The target is the host attachment protein from Xanthomonas, or possibly one domain of it. Its binding site combines an exposed strand, a neighbouring helix and the start of the chain.

Target sequence: MSKLPDNTLIVVADRTTARLFRVNLAGETALLEQTEVLNPTPIEGVEDGDRPMTMDEAGFVRQIAERLYQDALRGQVEHLMLVADPHTLGQLRPLLHKEVQKRVVAELAKNHANSSRDDLEKLLVS

Starting minibinder: MEELLKALKEAAAKASVSEIPGLLEKIATIIEGLEKEYKDDDAGMAEVRKIVDFLEMLADKYGFEVLRQRDPEADSINVFPTKVSPANN

Predicted complex (target, then binder):
Amino acid sequence: MSKLPDNTLIVVADRTTARLFRVNLAGETALLEQTEVLNPTPIEGVEDGDRPMTMDEAGFVRQIAERLYQDALRGQVEHLMLVADPHTLGQLRPLLHKEVQKRVVAELAKNHANSSRDDLEKLLVS
Amino acid sequence: MEELLKALKEAAAKASVSEIPGLLEKIATIIEGLEKEYKDDDAGMAEVRKIVDFLEMLADKYGFEVLRQRDPEADSINVFPTKVSPANN
Repeated sequence: MSKLPDNTLIVVADRTTARLFRVNLAGETALLEQTEVLNPTPIEGVEDGDRPMTMDEAGFVRQIAERLYQDALRGQVEHLMLVADPHTLGQLRPLLHKEVQKRVVAELAKNHANSSRDDLEKLLVS
Repeated sequence: MEELLKALKEAAAKASVSEIPGLLEKIATIIEGLEKEYKDDDAGMAEVRKIVDFLEMLADKYGFEVLRQRDPEADSINVFPTKVSPANN
């Protein structure tokens, strides 16, 4: 695997959770620093009784795509790696704006949603 | 492009488990060639994406990971077995 650029945003996702990491090359060894976890958000203005409804799995994949677009427009991502099971990745790709697609440097089609940060470091940056 | 995807699906259905790694590598090589051929063709690339989806699903079914990387010299697709355990085993 070719080395990832410094500060690459790595998104490790399944249909219900996305973990965001940044590659840190400043030290002797490359590290991953987890910066955020995304979860499905409530649908604004739609309620079932007193409880807000949350988006389904397809909506969450769209939420990921929209967040990446916002980050790209804000200049907060220059290099992007996507890590997800093939089904999630296949749903995500057609939803990515061209500005996000331009920044994708790697895609790993495997479910690593439950892989530890240490294991991801060994897999992606060692 | 529909005929190619159909043929690949038929080949996978007939392949023994021992033949799958070679088939995965062959599909990856085919995709790399198609991505070069259809670089400026959005409709063609949409069809190539269906073959990418198939490669990824087939690889996952048999315990392989597919890594696609962009490089200014040449994009690459690497297929490798999933490590069974992240611990010492």

The binder's first strand paired with the target's backbone around E107 and A109, while its third helix lay against target P86 and R93. Every structure and binding outcome here was computed, not measured. Each mutant was made from the running best, and mutations always refer to the binder.

## Mutant 1: R49→W and F64→E

This variant's affinity was estimated to be far lower than that of the starting design. No reliable complex emerged. Binder R49 had only grazed target R93, and F64 target K110, so lost contacts hardly explained the result.

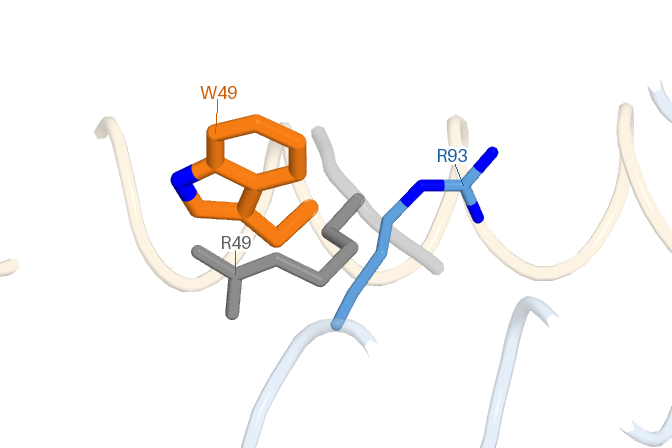
R49→W near target R93, overlaid on the earlier pose, with the old side chain gray, the new one orange and target residues blue. Each close-up shows one of several predicted models, with close polar atoms joined by dashes; some don't hold up in repeat predictions, and the text doesn't count them.

## Mutant 2: E56→L and P86→D

These mutations left a much weaker predicted binder, with no dependable pose. Binder E56 had rested on target P86 and A109 and formed a salt bridge with R93, which leucine cannot do. The binder's own P86 had barely reached target D119, where aspartate might bring repulsion. Either change could have been responsible.

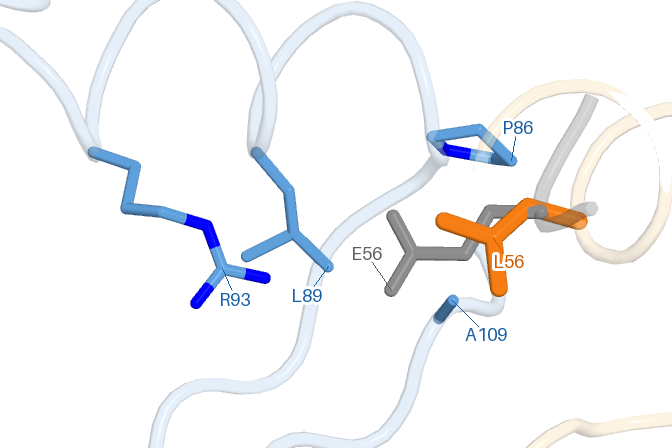
E56→L beside target P86, L89, R93 and A109.

## Mutant 3: L67→D and R70→Q

The prediction for this pair was a large loss in affinity. Its placement was uncertain. Binder L67 had packed against target M1 and L108, a greasy patch ill suited to aspartate. R70 had hydrogen-bonded to the backbone of target Q101 and V105, so both ends of the strand's grip may have suffered.

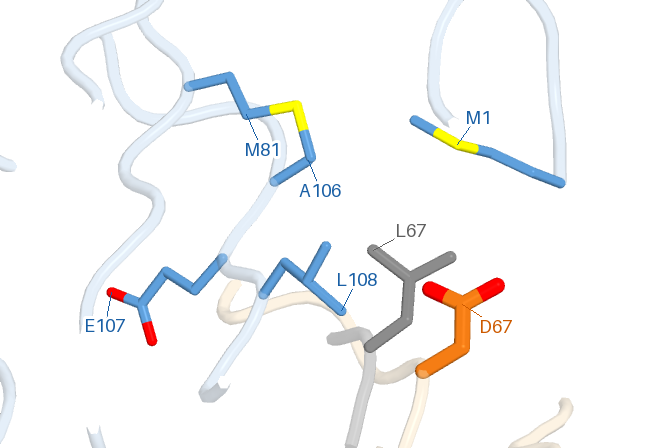
L67→D overlaid on the earlier pose, near target M1, A106, E107 and L108.

## Mutant 4: D42→S and E65→K

Relative to the running best, these made a far poorer binder in the model. No convincing arrangement was found. Binder D42 had just brushed target K98, while E65 had packed on K110 and hydrogen-bonded to H112. A lysine beside target K110 could be repelled, though it was not tested alone.

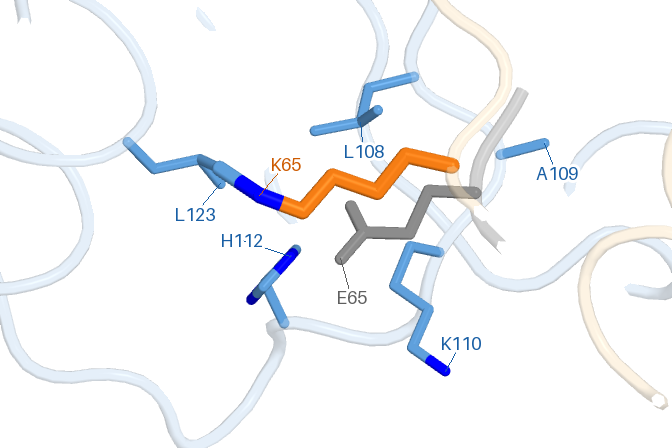
E65→K near target L108, K110 and H112.

## Mutant 5: M57→S and D60→S

Once these mutations were made, the predicted interaction was undermined. Binder M57 had packed on target P86, which serine scarcely reached. S60 still touched that proline but lacked the aspartate's salt bridge to target K110. Both losses were plausible contributors.

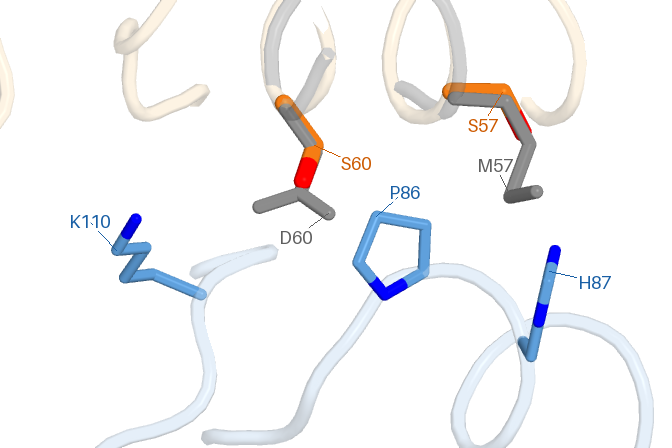
M57→S and D60→S beside target P86, H87 and K110.

## Mutant 6: F64→Q

With F64→Q swapped in, the binder was expected to be much weaker. This change alone prevented a reliable pose, although the phenylalanine had only skimmed target K110. Its ring may have supported the binder's own fold, holding the strand in place.

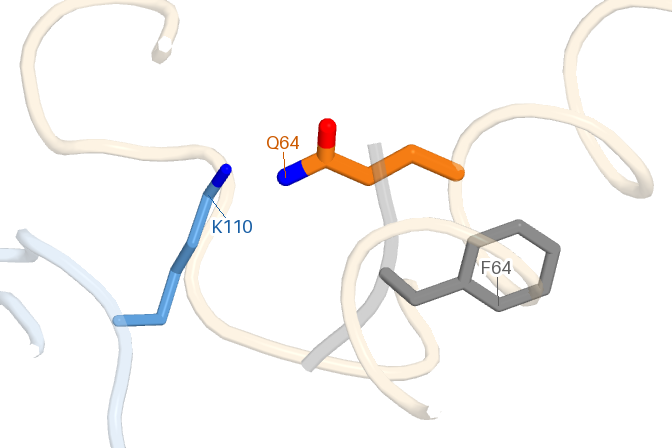
F64→Q overlaid on the earlier pose, near target K110.

## Mutant 7: F64→M and L67→D

This variant's affinity was estimated to be far below that of the running best. Again the complex was uncertain. Methionine kept binder position 64 hydrophobic, but aspartate replaced the leucine that had covered target M1 and L108, so methionine's own effect remained unknown.

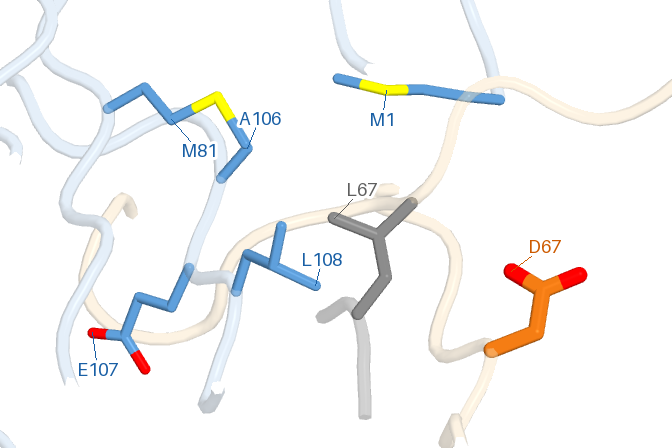
L67→D overlaid on the earlier pose, beside target M1, M81 and L108.

## Mutant 8: R68→N

R68→N left an about equally good predicted binder. Arginine had formed a salt bridge with target E107 while sitting near the like-charged R93. Asparagine kept the backbone bond to E107 and replaced the bridge with a hydrogen bond, perhaps trading some attraction for less repulsion. The mutation was not kept.

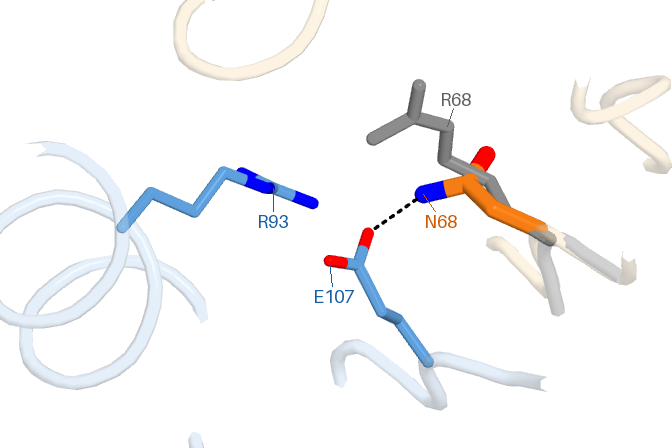
R68→N near target R93 and E107.

## Mutant 9: E56→W and R68→E

The model's verdict on this pair was a large loss in affinity. Binder W56 packed on target P86, L89, R93 and A109 but gave up the salt bridge to R93. E68 bridged to R93 instead, yet faced the negative E107, and binder D53 lost its own bridge to R93. Broader packing apparently could not offset the rearranged charges.

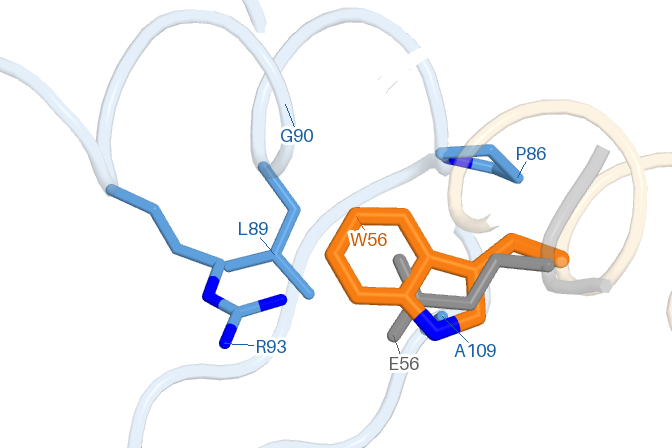
E56→W beside target P86, L89, G90, R93 and A109.

## Mutant 10: E65→I

Relative to the running best, E65→I made a better predicted binder. Isoleucine still packed on target K110 but lost the hydrogen bond to H112. Binder Q69 gained packing on target A106, while D60 and T82 lost their contacts with K110. Isoleucine favors strands and suits a lysine's hydrocarbon stem, which may have outweighed those losses. This became the running best.

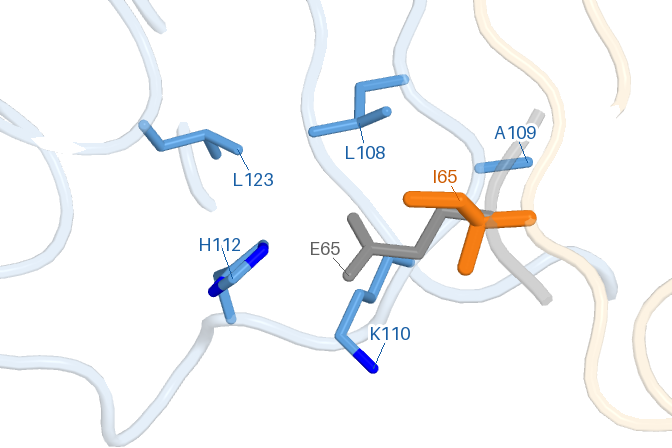
E65→I beside target L108, K110 and H112.

## Mutant 11: D53→N and I77→P

Once these mutations were made, the modelled interaction was strengthened. Binder position 53 exchanged its salt bridge with target R93 for a hydrogen bond to the backbone of P86 and packing on G90. Neither residue at 77 touched the target steadily, but proline may have stiffened the loop, where F80 now packed on target V104 and V105. Both were carried forward, their shares of the gain unknown.

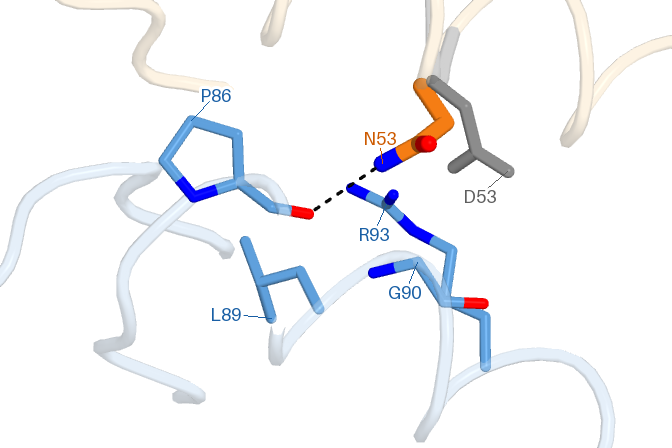
D53→N near target P86, L89, G90 and R93.

## Mutant 12: V66→L and R68→K

With these swapped in, the binder ended up much weaker in the prediction. It had no trustworthy pose. Binder V66 and R68 had paired with the backbone of target A109 and E107. Lysine preserved the charge, but its different reach, or leucine's weaker preference for strands, may have disturbed that pairing.

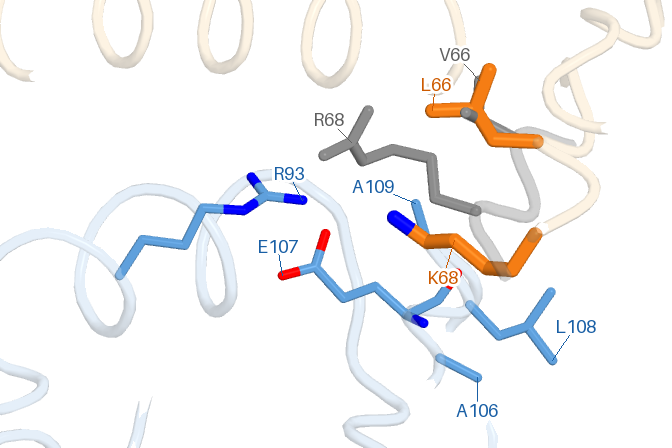
V66→L and R68→K overlaid on the earlier pose, near target R93, E107 and A109.

## Mutant 13: K26→E and I31→V

This variant's affinity was estimated to be higher than that of the running best. Both positions lay in the binder's second helix, with no steady target contact before or after. Elsewhere, binder Q69 gained packing on target M1, and P72 on target P5 and V105. The effect was presumably indirect, and both mutations were kept.

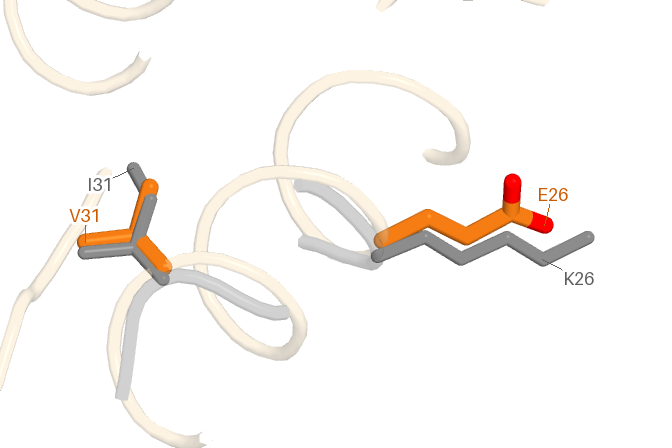
K26→E and I31→V, with no target residue close enough to be drawn.

## Mutant 14: R68→F

R68→F left a much weaker predicted binder. Phenylalanine kept the backbone bond and packed on target E107, but offered its carboxylate no polar partner, as arginine and asparagine had. Binder V79 gained contacts, while N53 lost its packing on target G90 and Q69 its bond to S2. This charged spot seemed to suit a hydrogen-bond donor better than a ring.

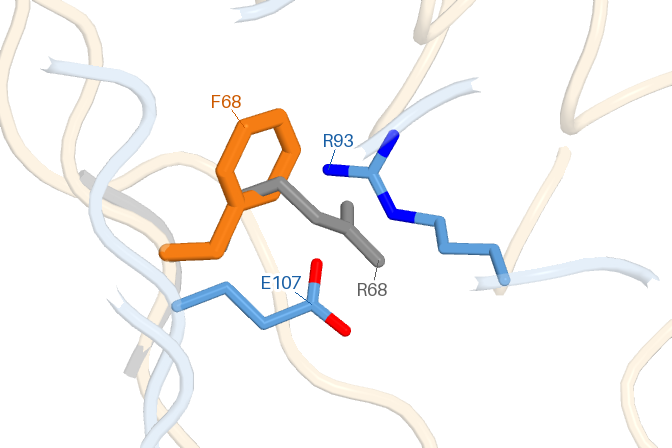
R68→F near target R93 and E107.

## Mutant 15: M57→N

The prediction for M57→N was a loss in affinity. Binder M57 had packed on target P86 and H87, which asparagine only grazed. As with serine earlier, a short polar side chain probably could not cover these rings.

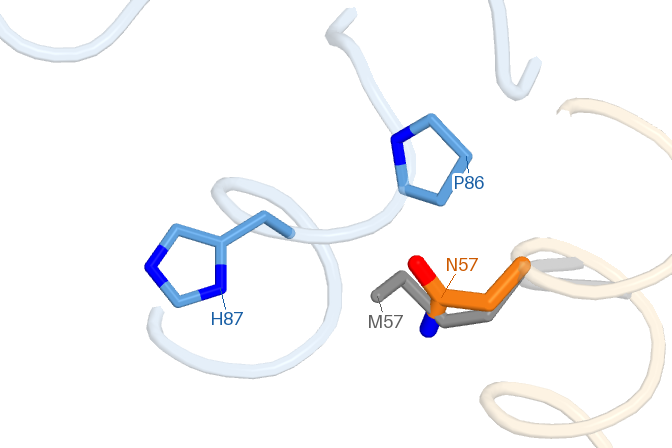
M57→N beside target P86 and H87.

## Mutant 16: D42→S and D60→Q

Relative to the running best, this pair made a far poorer predicted binder. No dependable complex formed in the model. Binder D42 by now had a salt bridge with target K98, which serine could not maintain, and D60 had packed on target P86. Each mutation removed a negative charge, and their effects could not be separated.

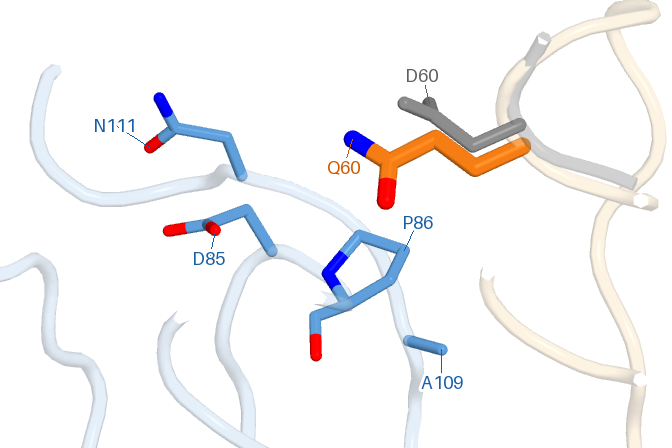
D60→Q overlaid on the earlier pose, near target D85, P86, A109 and N111.

## Mutant 17: L67→Y

Once L67→Y was made, the predicted interaction was severely undermined. Tyrosine kept leucine's contacts with target M1 and L108 and added A106 and E107. However, binder Q69 lost its packing on M1, and P72 on P5 and V105. The larger ring may have pushed its neighbours out of place.

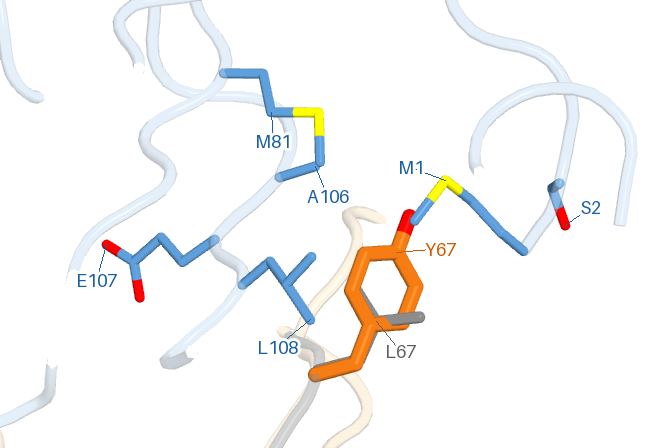
L67→Y among target M1, S2, M81, A106, E107 and L108.

## Mutant 18: L67→V

With L67→V swapped in, the binder was expected to be weaker. Valine barely reached target M1 and L108, where leucine had packed, and a new hydrogen bond from binder R49 to target Q101 did not compensate. With tyrosine apparently too large and valine too short, leucine seemed the best fit tried.

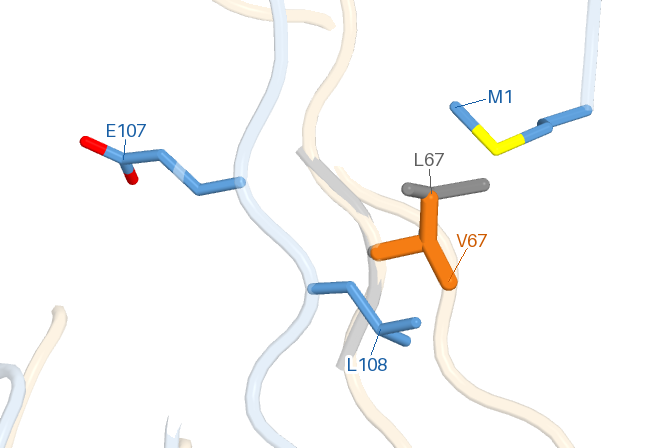
L67→V near target M1, E107 and L108.

## What the target wants

The best design was mutant 13, which carried K26→E, I31→V, D53→N, E65→I and I77→P. Its modelled interface was confident, and it was predicted to bind far better than the start.

Final sequence: MEELLKALKEAAAKASVSEIPGLLEEIATIVEGLEKEYKDDDAGMAEVRKIVNFLEMLADKYGFIVLRQRDPEADSPNVFPTKVSPANN

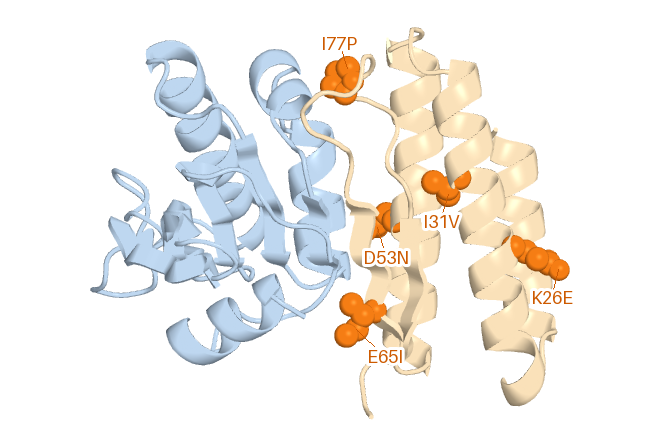
The final complex, with the target pale blue, the binder pale orange and side chains that differ from the start as orange spheres.

The predictions favored a binder whose V66, R68 and R70 paired with the backbone of target A109, E107 and V105. Along that strand, they favored isoleucine at 65 against target K110, leucine at 67 against M1 and L108, and arginine or asparagine at 68 beside E107. Binder F64 was worth keeping despite its slight contact.

On the binder's third helix, they favored a long hydrophobic side chain at 57 over target P86 and H87. The best design also had N53 bonded to the backbone of target P86, and acids at 42 and 56 facing K98 and R93, though these were only ever tested in pairs of mutations.

The changes to avoid, by these predictions, were polar replacements at 57 or 64, a larger or smaller side chain at 67, and an aromatic ring at 68.